How does a small protein grip a surface where greasy side chains lie among charged ones? It must cover the hydrocarbon while accommodating the arginines and glutamates nearby. That is our problem on a largely helical site of the mitochondrial chaperonin Cpn60/Hsp60p from Pentapetalae. Every structure and outcome here is a computed prediction, with no assay behind it.

Here is the target: MIAEALSKVGRKGVVTLEEGKSAENSLYVVEGMQFDRGYISPYFVTDSEKMSVEYENYKLLLVDKEINNARDLINILEYAIRGGYPILIIAEDIEQEALGTLVVIKLRGALKISALKAPGFGERKSQFLDDIAILTGGTVIRDEIGLTLDKADKEVLGHAAKVVLTKDTTTMVMVARRML

And here is the starting minibinder, 71 residues long: GEEESEERQEEIIARLLEFLRRLEAAGFKYPAPEEDENGDDVKDRAIFYLRALKEYLDNGEDPDEVIRRYQ

Computed backbone of the complex, before any changes:
């Protein structure tokens, strides 16, 4: 079976036929998005056999700039700790010291957390972030509109039913419906 | 180069973990109760570590200064 890769966010859905269409006769319509971009650090891996990051009921923080200091994330991370949900940070880039801090937070078991560099180049990168925001119900953090990272409320977070990150890809699933 | 980038990341992680270890070894008391929580010590400890990391990362203070402030 040929799986179609999503290059753009949409609620029209991508029909994905699972390999091994056996006697179960399952065909799923998946609303979501897939990128050719994997986790920013292997330290985020949750399944060491598959080398993947897998959580359900993800909240997504979408940042249209480089994150240079983890201190700007403290408030949003406290929300995640209190809420008990996993959080995925998608940003243009994450400076090494800030990234190391996120890794330490994950390693100490304080929070289910992972991070991803935004896919695309130039203006397309901003467009990808906007598409993710529309798909997930989130708000993209941008300096130009006066929404600063350190003041962001939990209301900016997007949501996905499941996100799987590998070294090379990210798959976000919003809704899986069985087609009869 | 690329080797130096991976090596630097490992050094950063090790430095931050050592800071947290020193915090624990200094016998830190929780600085203030979490007023809106039901006494979940795990969440309170996680938030304490996050705030201590924030102070360390603000980088106007050396690790010993941050640790002394909480003693």
């Amino acid at each position: 079976m040929i799986a179609e890769a999503l290059s753009k966010v949409g609620r029209k859905g991508v029909v994905t036929l699972e390999e091994g269409k056996s006697a179960e006769n399952s065909l799923y319509v998946v609303e979501g998005m897939q990128f050719d971009r994997g986790y920013i650090s292997p330290y985020f891996v949750t399944d060491s056999e598959k080398m993947s990051v897998e959580y359900e009921n993800y909240k997504l923080l979408l940042v249209d700039k480089e994150i240079n200091n983890a201190r700007d994330l403290i408030n949003i991370l406290e929300y995640a700790i209190r809420g008990g949900y996993p959080i995925l940070i998608i940003a243009e880039d994450i400076e090494q010291e800030a990234l190391g801090t996120l890794v330490v937070i994950k390693l100490r078991g304080a929070l289910k957390i992972s991070a991803l560099k935004a896919p695309g180049f130039g203006e397309r990168k901003s467009q990808f972030l906007d598409d993710i925001a529309i798909l997930t119900g989130g708000t993209v953090i941008r300096d130009e509109i006066g929404l600063t990272l350190d003041k962001a409320d939990k209301e900016v977070l997007g949501h996905a039913a499941k996100v799987v990150l590998t070294k090379d890809t990210t798959t976000m699933v919003m809704v899986a419906r069985r087609m009869l | 180069g690329e080797e130096e980038s991976e090596e630097r990341q490992e050094e950063i992680i090790a430095r931050l973990l050592e800071f947290l270890r020193r915090l624990e070894a200094a016998g830190f008391k929780y600085p203030a109760p979490e007023e809106d929580e039901n006494g979940d010590d795990v969440k309170d400890r996680a938030i304490f570590y996050l705030r201590a990391l924030k102070e360390y990362l603000d980088n106007g203070e050396d690790p010993d200064e941050v640790i002394r402030r909480y003693q």

We call the best design so far the template, and every swap is made on that binder.

We begin with glutamate in place of Arg8 and glutamine in place of both Arg15 and Leu57; the predicted classification is affinity-neutral. Gln57 hydrogen-bonds to the target's Thr101 and Glu97 backbone, while Arg15's salt bridge to target Glu97 and Arg8's contact with target Gln96 disappear. Gains and losses may cancel.

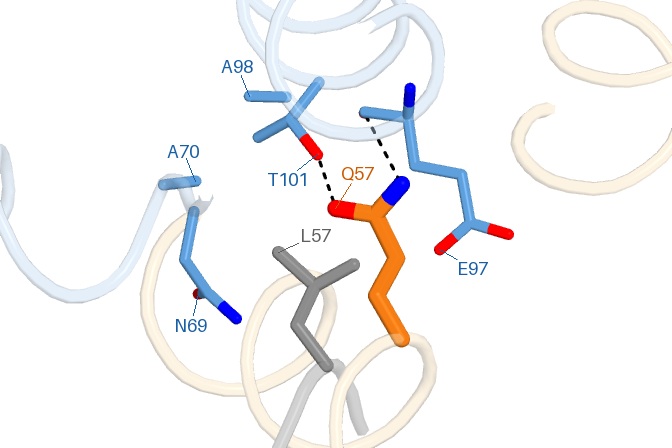
Glutamine in place of Leu57, with the old side chain gray, the new one orange, and target residues, including Glu97 and Thr101, blue. Here and below, any dashes link polar atoms that lie close in one sampled model; the description keeps to bonds found in a majority of the models.

Next come glycine in place of Asp36, glutamine in place of Arg51 and methionine in place of Leu57; relative to the template, predicted binding is essentially unchanged. Salt bridges to target Arg82 and Glu78 go, perhaps offset as Gln51 hydrogen-bonds to that glutamate and Met57 settles against target Ala70 and Thr101.

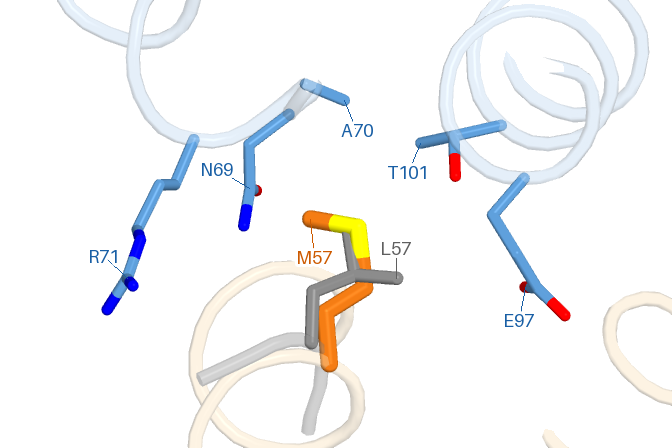
Methionine in place of Leu57, near target Ala70 and Thr101.

If you put glutamine in place of Glu34 and glutamate in place of Asp36, predicted binding stays put. Neither new loop residue holds onto the target, so Asp36's salt bridge to target Arg82 looks dispensable.

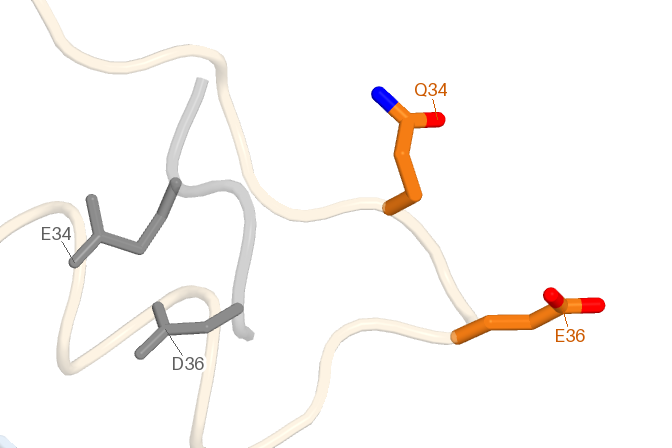
Glutamine in place of Glu34 and glutamate in place of Asp36, with the old binder overlaid on the new pose.

Take alanine in place of Val42, glutamate in place of Lys43 and isoleucine in place of Leu57; the prediction is affinity-enhancing. Glu43 forms a salt bridge with target Arg82, where lysine brought a like charge. Ala42 makes no lasting contact and Ile57 only grazes the target. The charge reversal is a plausible contributor, but isn't isolated. All three swaps enter the template.

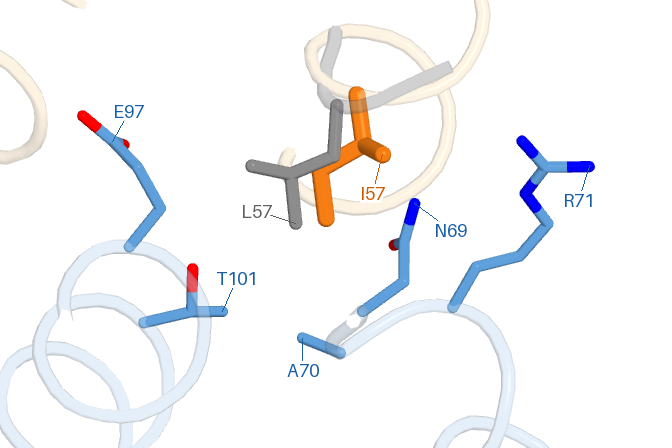
Isoleucine in place of Leu57, near target Asn69, Ala70, Arg71 and Thr101.

For methionine in place of Ile13 and threonine in place of Ile47, modelled binding deteriorates. Met13 keeps the same neighbours, but Thr47 lets go of target Glu78 and Arg82 and hardly reaches target Ile81. A smaller, polar side chain probably covers this patch poorly.

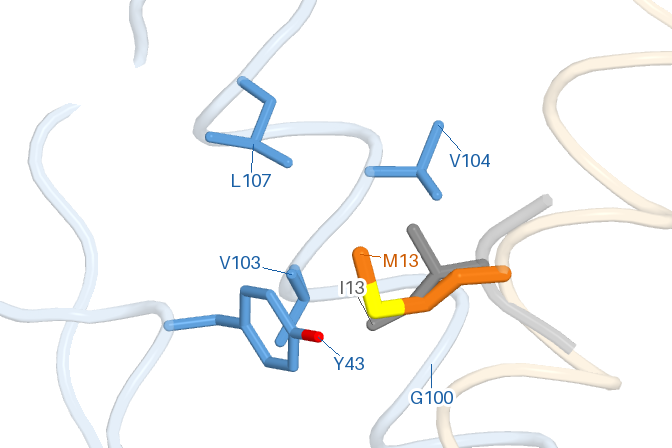
Methionine in place of Ile13, near target Tyr43, Val103 and Val104.

If you put tyrosine in place of Gln9 and aspartate in place of Glu43, predicted binding goes down. Tyr9 adds packing and a hydrogen bond to target Ser41, but the shorter Asp43 loses the bridge to target Arg82, and binder Ser5 loses its hydrogen bond to target Gln96. Either swap could be responsible.

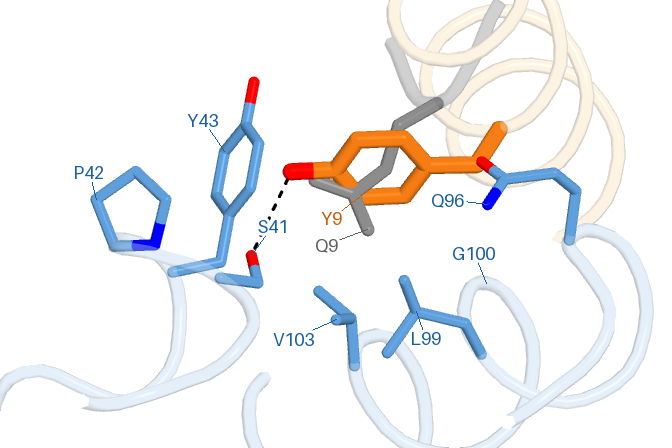
Tyrosine in place of Gln9, near target Ser41, Tyr43, Gln96 and Leu99.

Now threonine in place of Ile12, arginine in place of Lys54 and phenylalanine in place of Tyr56: strongly affinity-reducing, by prediction. Binder positions 5, 8 and 12 all lose hold of target Gln96, while Arg54 brings its charge close to target Arg71. Position 56 stays off the interface. Loosened packing and repulsion may add up.

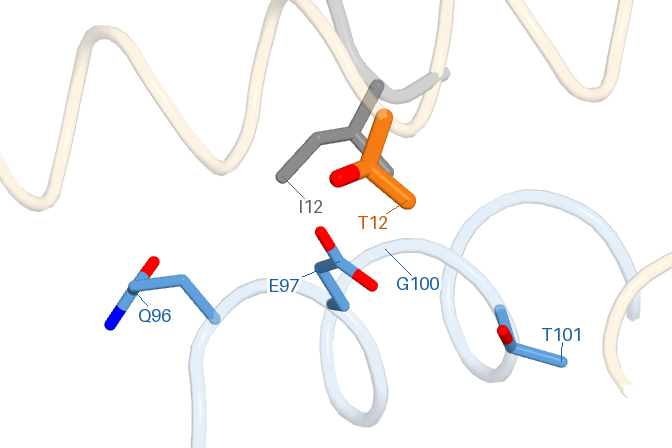
Threonine in place of Ile12, near target Gln96, Glu97 and Gly100.

With tyrosine in place of Arg21 and lysine in place of Ile57, computed binding remains about the same. Lys57 trades glancing contacts for a salt bridge with target Glu97, to no evident benefit, and position 21 still only brushes target Arg108. We keep the template.

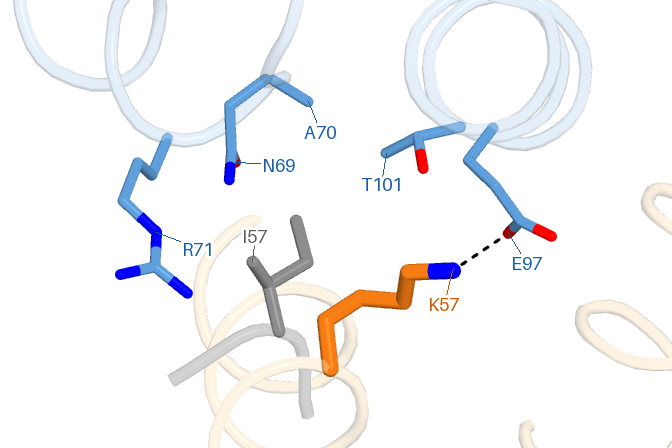
Lysine in place of Ile57, near target Arg71 and Glu97.

Put arginine in place of Glu24, threonine in place of Leu50 and glutamate in place of Asp58, and predicted binding drops sharply. Salt bridges to target Arg108 and Arg71 vanish, and Thr50 no longer reaches target Leu77, Glu78 or Ile81. Both hydrophobic burial and charge pairing seem to suffer, and we cannot separate their costs.

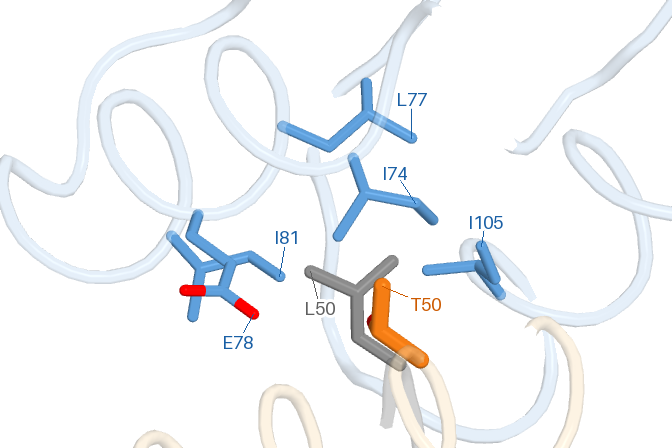
Threonine in place of Leu50, near target Ile74, Leu77, Ile81 and Ile105.

Consider leucine in place of Ile47 and tyrosine in place of Glu61; the computed verdict is affinity-enhancing. Leu47 preserves the contacts with target Glu78, Ile81 and Arg82. Tyr61 rests against target Glu97, where two negative charges previously sat close together. Relieving that repulsion may help, as may leucine's different shape. Both swaps join the template.

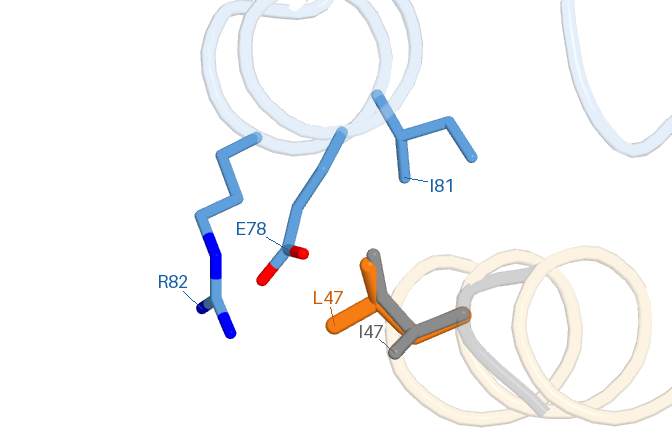
Leucine in place of Ile47, near target Glu78, Ile81 and Arg82.

For glutamine in place of Leu47, histidine in place of Tyr49 and leucine in place of Arg51, predicted binding deteriorates badly. His49 keeps tyrosine's contacts, but Gln47 retains only target Ile81, and Leu51 gives up the salt bridge to target Glu78. Uncovering that target helix is the likely cost.

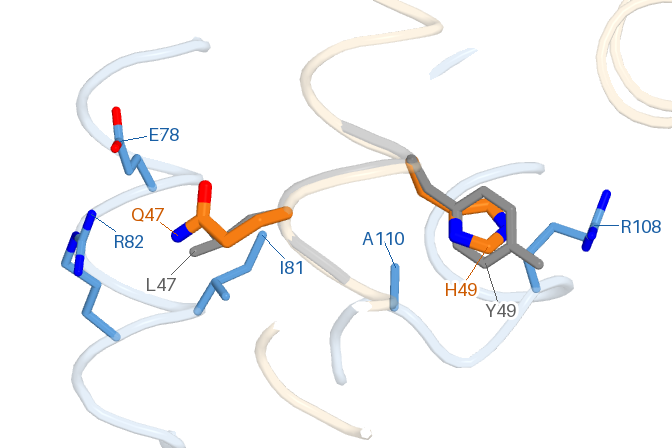
Histidine in place of Tyr49 and glutamine in place of Leu47, with target Glu78, Ile81, Arg82, Arg108 and Ala110.

If you put methionine in place of Gln9 and glutamate in place of Asp44, expected binding holds level. Met9 lies against target Tyr43, Gln96, Leu99 and Gly100, where glutamine made only faint contact, and position 44 remains unengaged. The contacts don't explain why the extra packing earns nothing.

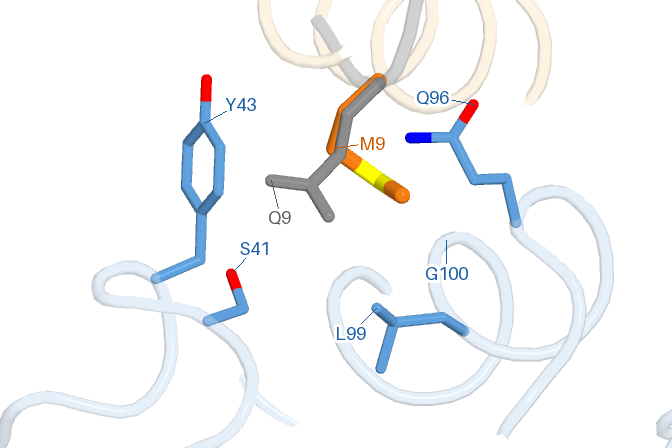
Methionine in place of Gln9, near target Tyr43, Gln96 and Leu99.

Take arginine in place of Gln9 and aspartate in place of both Glu24 and Glu43; the prediction is affinity-reducing. Arg9 is as loosely engaged as glutamine, and Asp24 keeps the bridge to target Arg108. Asp43 again loses target Arg82, and binder Tyr49 and Leu53 shed some packing, which may together account for the decline.

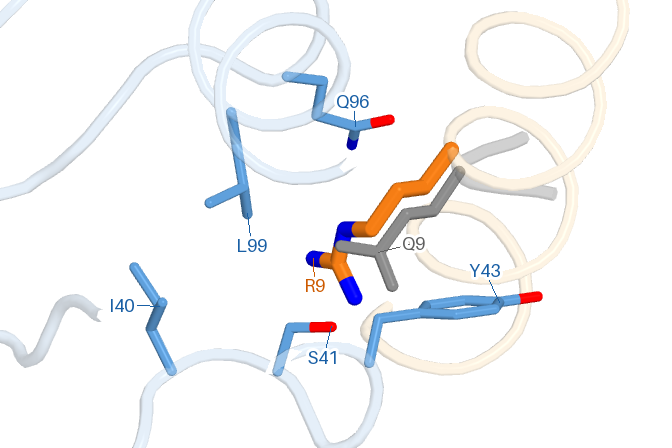
Arginine in place of Gln9, near target Gln96 and Leu99.

With phenylalanine in place of both Ile12 and Leu47, and arginine in place of Lys54, modelled binding weakens. Positions 47 and 54 keep their partners. Phe12 shifts from target Gln96 toward Gly100, and binder Ser5 and Arg15 lose their polar links to target Gln96 and Glu97. The ring may be unsettling the first helix.

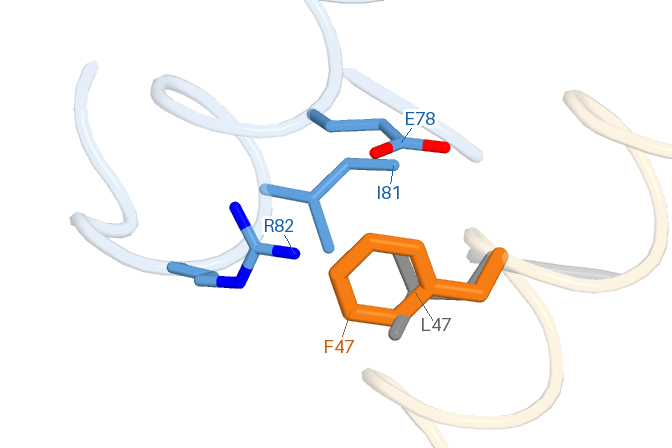
Phenylalanine in place of Leu47, near target Glu78, Ile81 and Arg82.

If you put arginine in place of Ser5, alanine in place of Glu43 and methionine in place of Tyr49, predicted binding hardly moves. Hydrogen bonds to target Gln96 and Arg108 go, along with the bridge to target Arg82, while Met49 gains target Ile105. Either that packing compensates, or those polar links matter less than they seemed to.

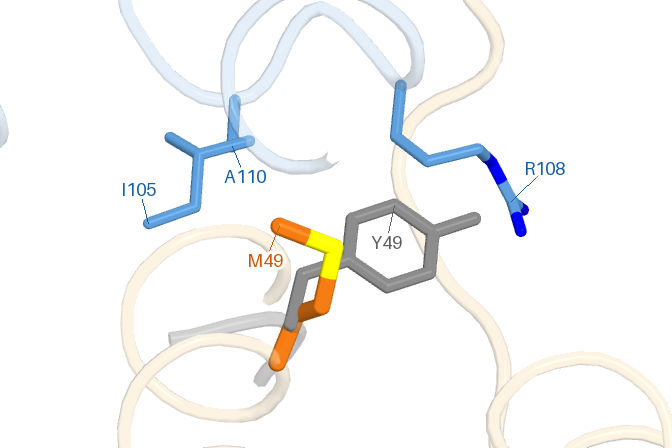
Methionine in place of Tyr49, near target Ile105, Arg108 and Ala110.

Now methionine in place of Gln9 with asparagine in place of Leu17: affinity-neutral, as computed. Met9 again broadens its contacts. Asn17 gives up leucine's packing against target Val104 and Arg108 but hydrogen-bonds to that arginine, so the changes may balance.

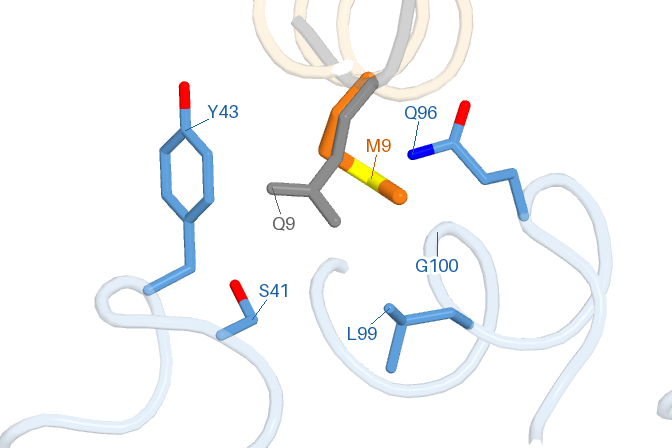
Methionine in place of Gln9, with target Tyr43, Leu99 and Gly100.

For asparagine in place of both Ile13 and Leu47, predicted binding falls far below the template's. Asn13 only skims target Tyr43 and Val103, which isoleucine sat against, and Asn47 keeps just a trace of contact with target Ile81. Small amides probably cannot cover these two greasy patches.

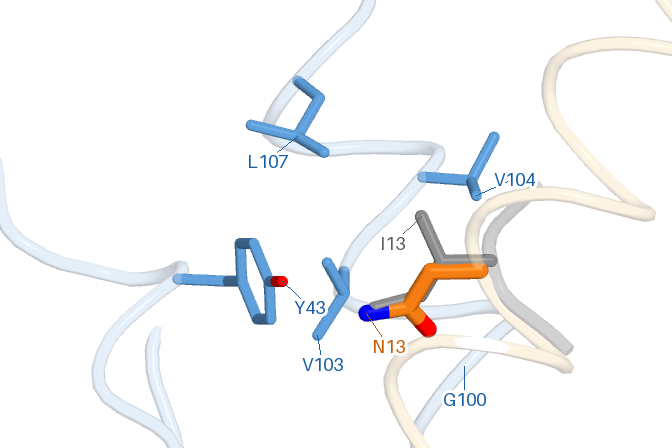
Asparagine in place of Ile13, near target Tyr43, Val103 and Val104.

The best design overall therefore carries Ala42, Glu43, Leu47, Ile57 and Tyr61. It is predicted to bind far better than the starting binder, and its interface is modelled with confidence.

Here is its sequence: GEEESEERQEEIIARLLEFLRRLEAAGFKYPAPEEDENGDDAEDRALFYLRALKEYIDNGYDPDEVIRRYQ

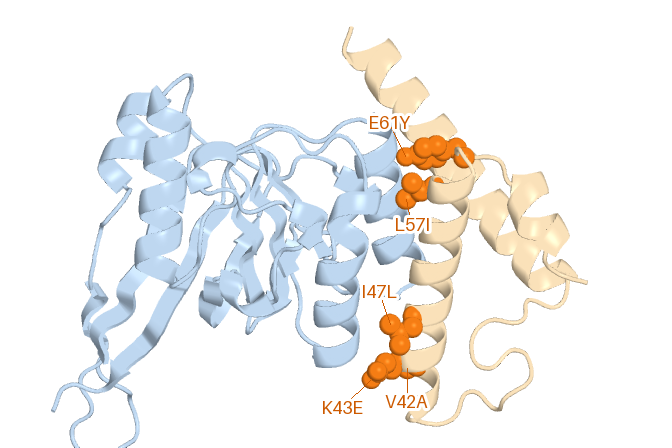
The whole final complex, with the target pale blue, the binder pale orange, and side chains that differ from the start as orange spheres.

So what does this target want? The predictions favor aliphatic side chains on two binder helices: Ile12 against target Gln96 and Glu97, Ile13 against target Tyr43 and Val103, and Leu47 and Leu50 around target Ile81. Beside that core, they favor complementary charge, with binder Glu24, Glu43 and Asp58 facing target Arg108, Arg82 and Arg71, binder Arg51 facing target Glu78, and an uncharged Tyr61 next to target Glu97. Binder position 57 accepts varied chemistry, and extra packing at position 9 brings no predicted gain.

Designs are predicted to fare worse with small or polar replacements at binder positions 12, 13, 47 and 50, with phenylalanines at 12 and 47, with arginine at 54, or with aspartate at 43, although alanine there is tolerated in one design. These swaps all come in combinations, so each warning is an inference. The most consistent preference is to keep the hydrophobic patches covered by side chains about the size of leucine, and to match the charges around them.